# Side-chain changes in a minibinder against the ribonuclease P protein component

The target was the ribonuclease P protein component from Paludibacter.

Target sequence: MSNTGLSFPKKEHLTGEIRVKRLFTEGQSFLAYPLRVVFLPDEPREIPLQALFSVPKRRFKRANKRNLLKRRMREAFRLHKSSLTGVLSQKALTIDVAFTYVANEPIAFSVIERKMIEALNILKEKAV

Starting binder sequence: NEDQRRRLMDFIPAMLPKVARQYEEIKRKNGGDEEAIARQFAELIDQFYDNVEIFGELIPEQDQ

The predicted pose of the binder on its target:
Amino acid sequence: MSNTGLSFPKKEHLTGEIRVKRLFTEGQSFLAYPLRVVFLPDEPREIPLQALFSVPKRRFKRANKRNLLKRRMREAFRLHKSSLTGVLSQKALTIDVAFTYVANEPIAFSVIERKMIEALNILKEKAV
Amino acid sequence: NEDQRRRLMDFIPAMLPKVARQYEEIKRKNGGDEEAIARQFAELIDQFYDNVEIFGELIPEQDQ
């Protein structure tokens, strides 16, 4: 049996200048340190949750470090997103979300994972 | 590059009204507590800079 519910395919990536601009200009934010989360409900789409992940260059000068932290955030999201996407699909809801790493030092995957779970639960509470 | 510059020239003015509203909320909620206002404004500015960088690094999907 495929683990497609645990993947993070391209169709779940939030892309597009117009949508990302709208997300940041109209979205709501909250903090689950080291994650800053900005989200915006949208009209229903086939893919109910689309996400982008960022590690700012002003916080980490080395690309390999930024890529590592970005990969940790994406992995945590991939592992834990299914409860939220399931509820969104069931209720015909759609959310755009951005996760930004706002710590100035690398944080272990286990902590990022715990805070991602927290962030996803807050999203379910605020947007469902 | 040239596309990044164009995107930022569009994005930054679009964000300014939101940043201004958030600053006014910070002032209203803290009732003249200058230290709390300064601290929260600095956090707001950090968020703004992070968001400017994120938007500047986007790759337009339609141009691919």
């Amino acid at each position: 049996m495929s683990n497609t519910g645990l993947s993070f395919p391209k169709k779940e990536h939030l892309t597009g200048e117009i949508r990302v601009k709208r997300l940041f200009t109209e979205g709501q934010s909250f903090l689950a340190y080291p994650l800053r989360v900005v989200f915006l409900p949208d009209e229903p789409r086939e893919i109910p949750l689309q996400a982008l992940f960022s590690v700012p260059k002003r916080r980490f000068k080395r690309a390999n470090k930024r890529n590592l932290l970005k990969r940790r955030m994406r992995e945590a999201f991939r592992l834990h997103k299914s409860s939220l996407t399931g509820v969104l699909s069931q209720k015909a809801l759609t959310i755009d979300v951005a996760f930004t790493y706002v710590a100035n030092e690398p944080i272990a995957f286990s902590v990022i994972e715990r805070k991602m779970i927290e962030a996803l639960n807050i999203l379910k509470e605020k947007a469902v | 590059n040239e596309d990044q510059r164009r995107r930022l020239m569009d994005f930054i003015p679009a964000m300014l009204p939101k940043v201004a509203r958030q600053y006014e909320e910070i002032k209203r909620k803290n009732g003249g507590d200058e230290e709390a206002i300064a601290r929260q404004f600095a956090e707001l500015i950090d968020q703004f800079y992070d968001n400017v960088e994120i938007f500047g690094e986007l790759i337009p999907e339609q141009d691919q």

Every structure and effect reported here came from computational prediction, not from measurement.

## Serine in place of Asp3, methionine in place of Gln47

Predicted binding by the variant with serine in place of Asp3 and methionine in place of Gln47 resembled that of the starting design, which remained the current lead. Neither residue at position 3, in the binder's first helix, touched the target consistently. In the second helix, methionine lay against target Arg36 as glutamine had.

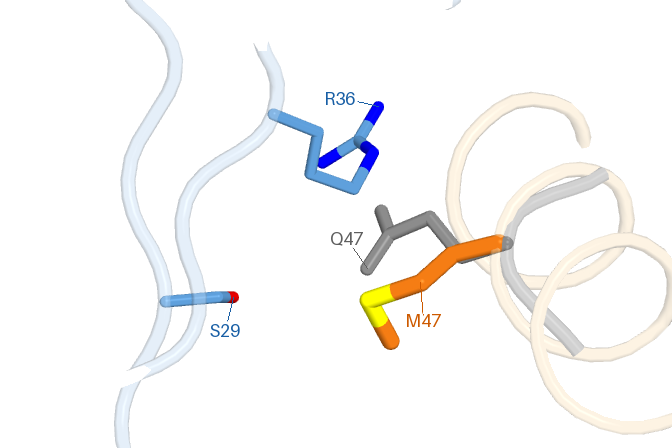
Methionine in place of Gln47, with the old side chain gray, the new one orange, and target Ser29 and Arg36 blue. Throughout, dashed lines are the polar contacts of just the one model drawn; the text counts only contacts that most of the models share.

## Asparagine in place of Asp50

Putting asparagine in place of Asp50 left the current lead the better predicted binder. This second-helix residue still rested on target Pro56 and Thr100, but lost its salt bridges to target Arg58 and Arg59. Because asparagine is close to aspartate in size, the missing negative charge was the likely cause.

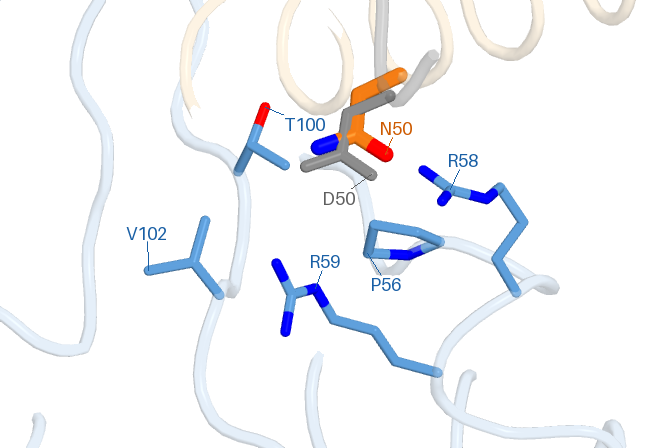
Asparagine in place of Asp50, with target Pro56, Arg58, Arg59 and Thr100.

## Glycine in place of Ala14, asparagine in place of Phe55

The binder bearing glycine in place of Ala14 and asparagine in place of Phe55 was predicted to engage the target far less tightly than the current lead. Phe55 had lain against target Glu17, Val20 and Lys21, whereas Ala14 only grazed the target. The variant could not be placed reliably, so its contacts were unknown. Loss of the aromatic ring, a helix loosened by glycine, or both may have been responsible.

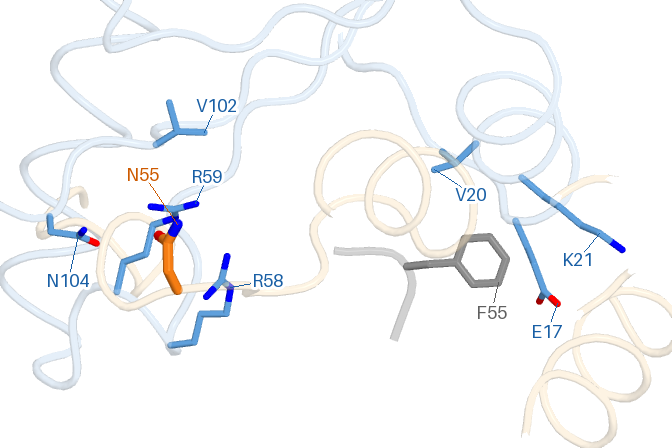
Asparagine in place of Phe55, superimposed on the earlier design's pose, with target Glu17, Val20 and Lys21.

## Lysine in place of Pro60

With lysine in place of Pro60, the binder was predicted to outbind the current lead, and the change was kept. Neither residue made a lasting target contact. Nearby, binder Gln62 gained a hydrogen bond to the backbone of target Glu17. Binder Arg7 formed a salt bridge with that glutamate, while binder Asp10 lost both an unfavorable approach to it and a salt bridge to target Lys21. Removing proline may have let the end of the second helix settle more favorably.

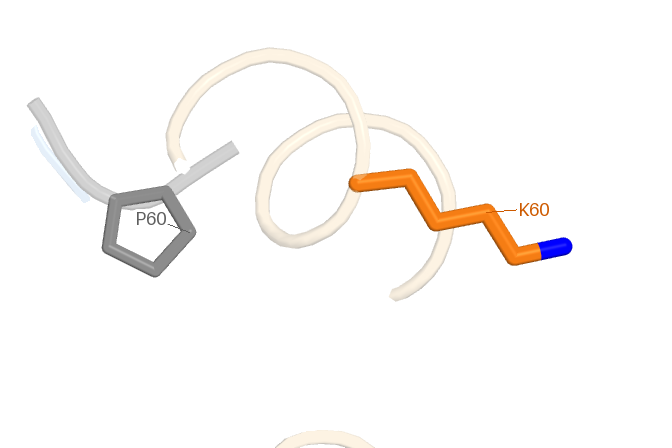
Lysine in place of Pro60, with the old binder superimposed on the new pose and no target residue near enough to draw.

## Arginine in place of Phe55, methionine in place of Glu57

Arginine in place of Phe55 and methionine in place of Glu57 were modeled together and appeared to impair binding severely. Arg55 kept the contacts with target Glu17 and Lys21 and added a salt bridge to the former. Met57 only brushed target Lys57, with which the glutamate had paired. The new charge pair apparently could not offset the losses, although the cost could not be assigned to either change.

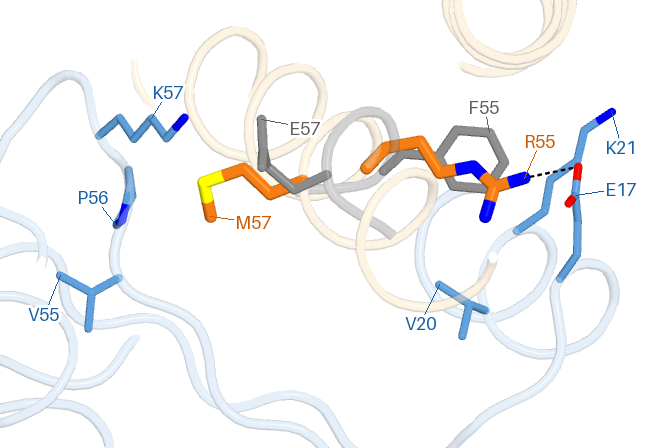
Arginine in place of Phe55 and methionine in place of Glu57, with target Glu17, Lys21, Val55 and Lys57.

## Phenylalanine in place of Tyr49

Phenylalanine in place of Tyr49 left predicted binding essentially unchanged and was not adopted. Both rings leaned on target Arg58, suggesting that the tyrosine hydroxyl contributed little. A backbone hydrogen bond from binder Asp46 to that arginine disappeared without evident cost.

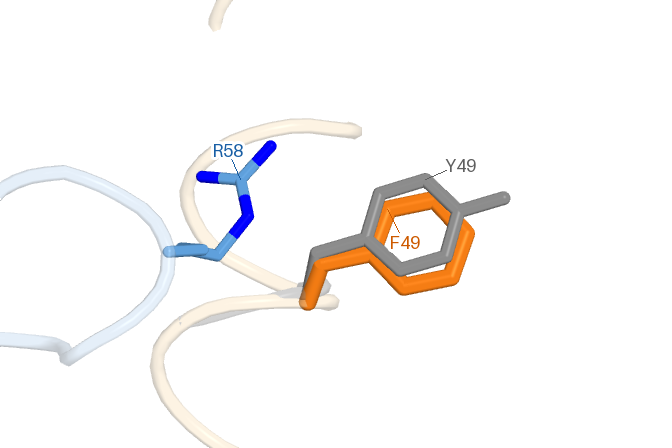
Phenylalanine in place of Tyr49, with target Arg58.

## Lysine in place of Gln22, methionine in place of Gln47

Predicted binding by the variant with lysine in place of Gln22 and methionine in place of Gln47 surpassed that of the current lead, and both changes were carried forward. Lys22, in the first helix, hydrogen-bonded to target Ser29, which glutamine had scarcely reached. Met47 again lay against target Arg36, and binder Asp50 gained a salt bridge to that arginine. The earlier neutral result with Met47 hinted that Lys22 mattered, but no variant tested it alone.

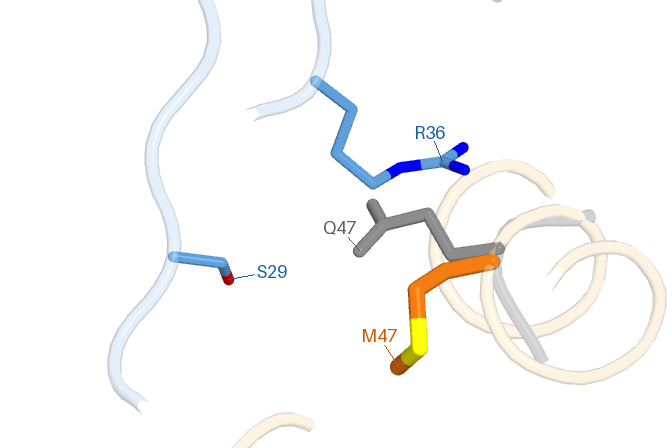
Methionine in place of Gln47, with target Ser29 and Arg36.

## Glutamate in place of Pro17, leucine in place of Gln62

Once glutamate stood in place of Pro17 and leucine in place of Gln62, the current lead was outperformed in predicted binding, and this variant replaced it. Gln62 had only skimmed target Thr15 and Gly16, whereas leucine packed against target Glu17. Binder position 17 had no stable contact before or after, but its first-helix neighbors Ala14 and Arg21 gained contacts with target Thr25. Binder Lys22 lost its hydrogen bond to target Ser29, and binder Ile59 its contact with target Glu17. The gain may have reflected leucine packing, a more regular helix without proline, or both.

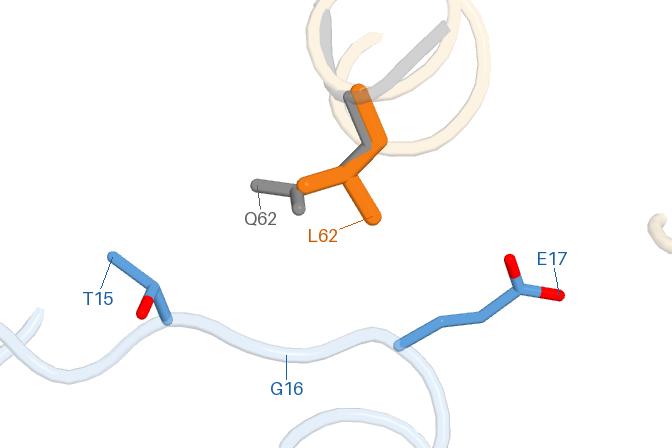
Leucine in place of Gln62, with target Thr15, Gly16 and Glu17.

## Proline in place of Met15, valine in place of Ile54

The binder bearing proline in place of Met15 and valine in place of Ile54 was computed to engage the target less tightly than the current lead. Methionine had covered target Phe24 and Thr25, which proline hardly reached, and binder Lys18 and Arg21 lost hydrogen bonds to the backbone there. The shorter valine still touched target Phe24 but exchanged target Ser54 and Thr100 for Leu52. Either reduced packing or a proline-distorted helix could have explained the decline.

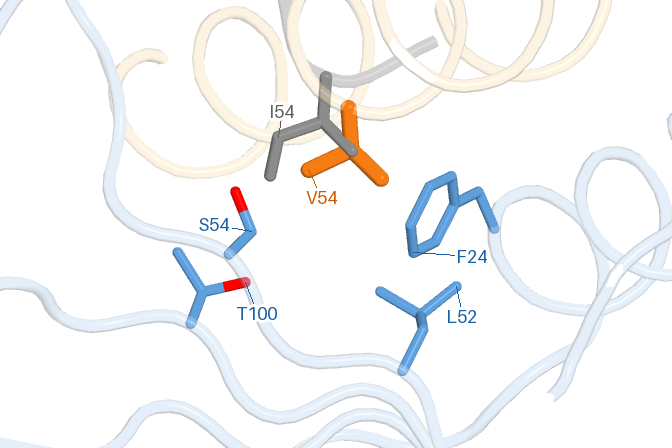
Valine in place of Ile54, with target Phe24, Leu52, Ser54 and Thr100.

## Lysine in place of Pro13, tyrosine in place of Lys18

With lysine in place of Pro13 and tyrosine in place of Lys18, the modeled binder appeared to outbind the current lead, and both changes were retained. Tyr18 kept the hydrogen bond to the backbone of target Gly27, lost the one to target Phe24, and extended its packing from target Thr25 to Glu26. Position 13 made no persistent contact in either form. The broad ring and the removal of another helical proline were both plausible contributors.

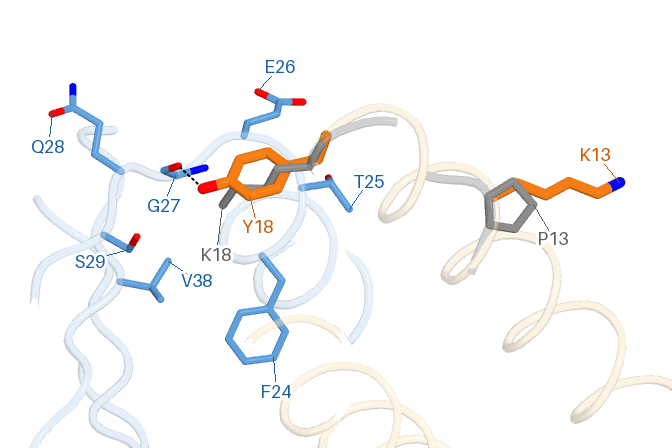
Tyrosine in place of Lys18 and lysine in place of Pro13, with target Phe24, Thr25, Glu26 and Gly27.

## Leucine in place of Met15 and of Asp50

Leucine was modeled in place of both Met15 and Asp50, and the pair appeared to impair binding. Leu15 touched target Thr25 but no longer Phe24. Leu50 retained only target Pro56, giving up Thr100 and the salt bridges to Arg36, Arg58 and Arg59. A nonpolar side chain probably suited this basic patch poorly, though the change at position 15 may also have contributed.

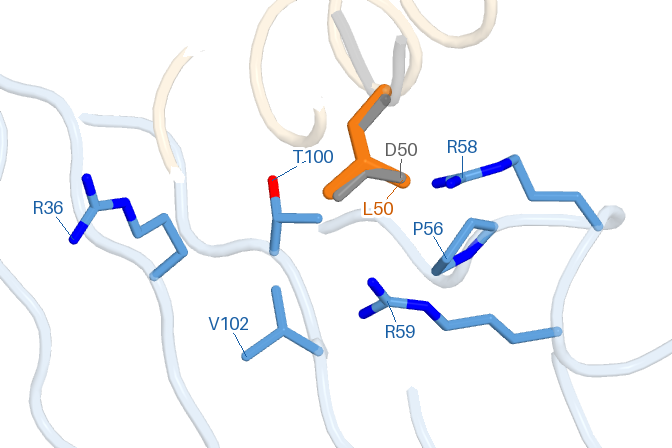
Leucine in place of Asp50, with target Arg36, Pro56, Arg58 and Arg59.

## Lysine in place of Asp50, alanine in place of Asn51

Lysine in place of Asp50, with alanine in place of Asn51, greatly weakened predicted binding. Alanine preserved the contact with target Phe24. Lysine lay against target Pro56, Thr100 and Val102 but formed none of the aspartate's salt bridges, and binder Asp46 and Glu53 lost hydrogen bonds with target Arg58. A positive charge among arginines was a likely liability, although it was not tested separately.

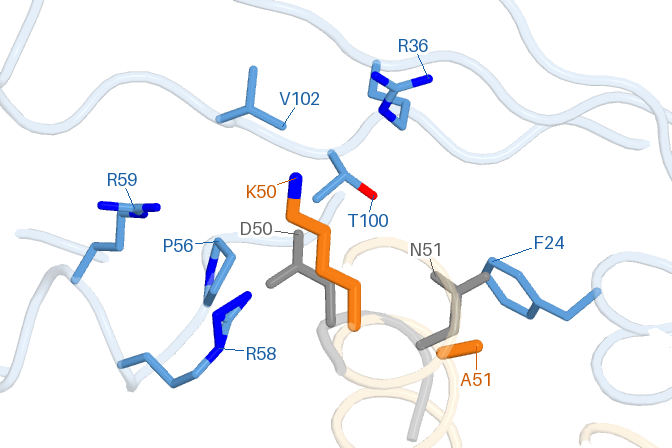
Lysine in place of Asp50 and alanine in place of Asn51, with target Phe24, Arg36, Arg58 and Arg59.

## Arginine in place of Glu57

Computed binding by the variant with arginine in place of Glu57 resembled that of the current lead, which was retained. The salt bridge to target Lys57 disappeared, and the arginine sat near the like-charged target Arg66. Tolerance of this charge reversal suggested that the original pair added little.

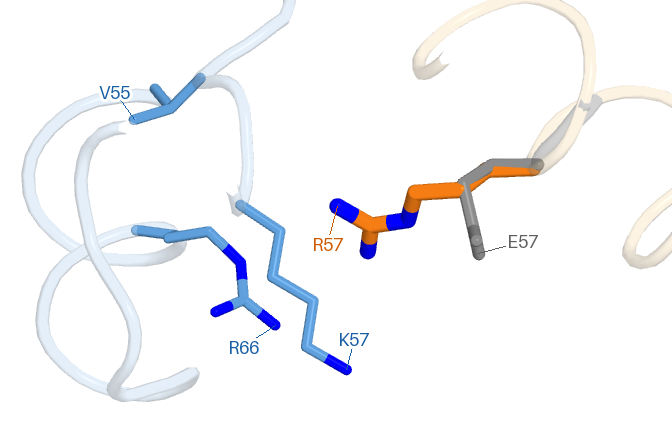
Arginine in place of Glu57, with target Val55, Lys57 and Arg66.

## Asparagine in place of Met15, threonine in place of Asp50

Introducing asparagine in place of Met15 and threonine in place of Asp50 left the current lead by far the better predicted binder. Asn15 traded methionine's packing for a hydrogen bond to the backbone of target Phe24, and binder Phe11 and Ala14 lost contact with target Thr25. Thr50 hydrogen-bonded to target Arg58 but made no salt bridges. Neutral hydrogen bonds seemed a poor substitute for the combined packing and charge pairing.

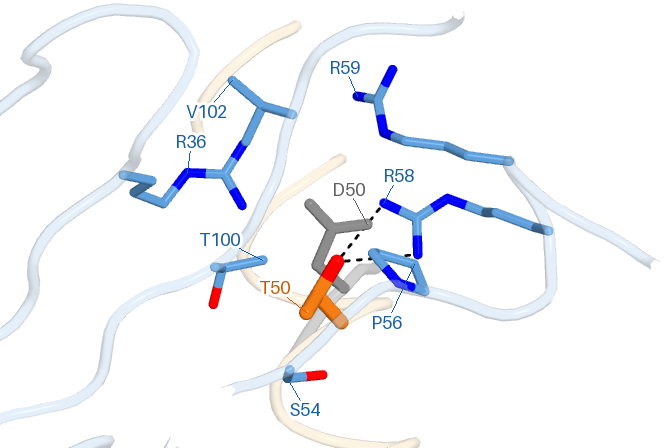
Threonine in place of Asp50, with target Arg36, Arg58, Arg59 and Thr100.

## Alanine in place of Glu43, glutamate in place of Asp46

The binder bearing alanine in place of Glu43 and glutamate in place of Asp46 was expected to engage the target about as tightly as the current lead, and neither change was kept. Alanine gave up a salt bridge to target Arg36. Glu46 retained the backbone hydrogen bond to target Arg58 and the salt bridge to target Arg59, but lost the bridge to Arg58. These second-helix charge pairs appeared more dispensable than those of binder Asp50.

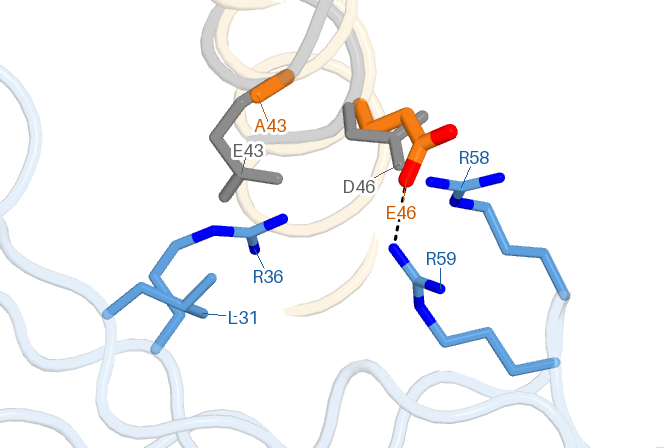
Glutamate in place of Asp46 and alanine in place of Glu43, with target Leu31, Arg36, Arg58 and Arg59.

## Tryptophan in place of Asp50, asparagine in place of Glu57

With tryptophan in place of Asp50 and asparagine in place of Glu57, the binder was predicted to underperform the current lead by a wide margin. Tryptophan spread across target Arg36, Pro56, Thr100 and Val102 but could form no salt bridges, and Asn57 lost hold of target Lys57. Since position 57 had tolerated arginine, the bulky, uncharged residue at position 50 was the likelier cause, though this variant did not isolate it.

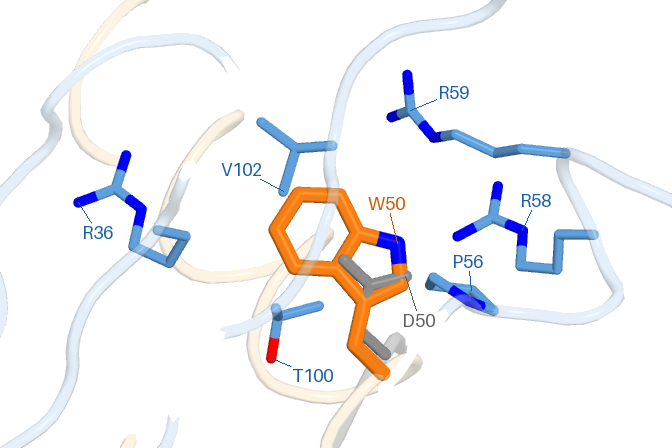
Tryptophan in place of Asp50, with target Arg36, Pro56, Arg58, Arg59, Thr100 and Val102.

## The final design and what the predictions favored

The best design carried Lys13, Glu17, Tyr18, Lys22, Met47, Lys60 and Leu62. It was predicted to bind far better than the starting design, through a confidently modeled interface.

Final binder sequence: NEDQRRRLMDFIKAMLEYVARKYEEIKRKNGGDEEAIARQFAELIDMFYDNVEIFGELIKELDQ

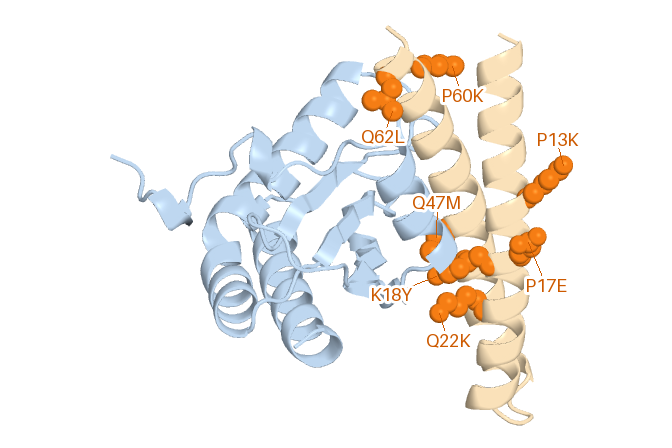
The final complex, with the target pale blue, the binder pale orange, and side chains that differ from the start as orange spheres.

The predictions favored aspartate at binder position 50, facing target Arg36, Arg58 and Arg59. Every variant with a neutral or positive residue there fared worse. They also favored substantial nonpolar side chains, with binder Phe55 against target Glu17, Val20 and Lys21, and binder Met15 and Ile54 around target Phe24. Gains accompanied binder Tyr18 over target Thr25 and Glu26, and binder Leu62 against target Glu17. The evidence for all these packing positions came from paired changes.

Binder positions 43, 46, 49 and 57 appeared more tolerant, so not every salt bridge seemed to need preserving. Each variant that removed a helical proline improved, although none of those positions steadily touched the target. Overall, the predictions favored avoiding proline within the helices, polar replacements for Met15 or Phe55, and any loss of the negative charge at position 50.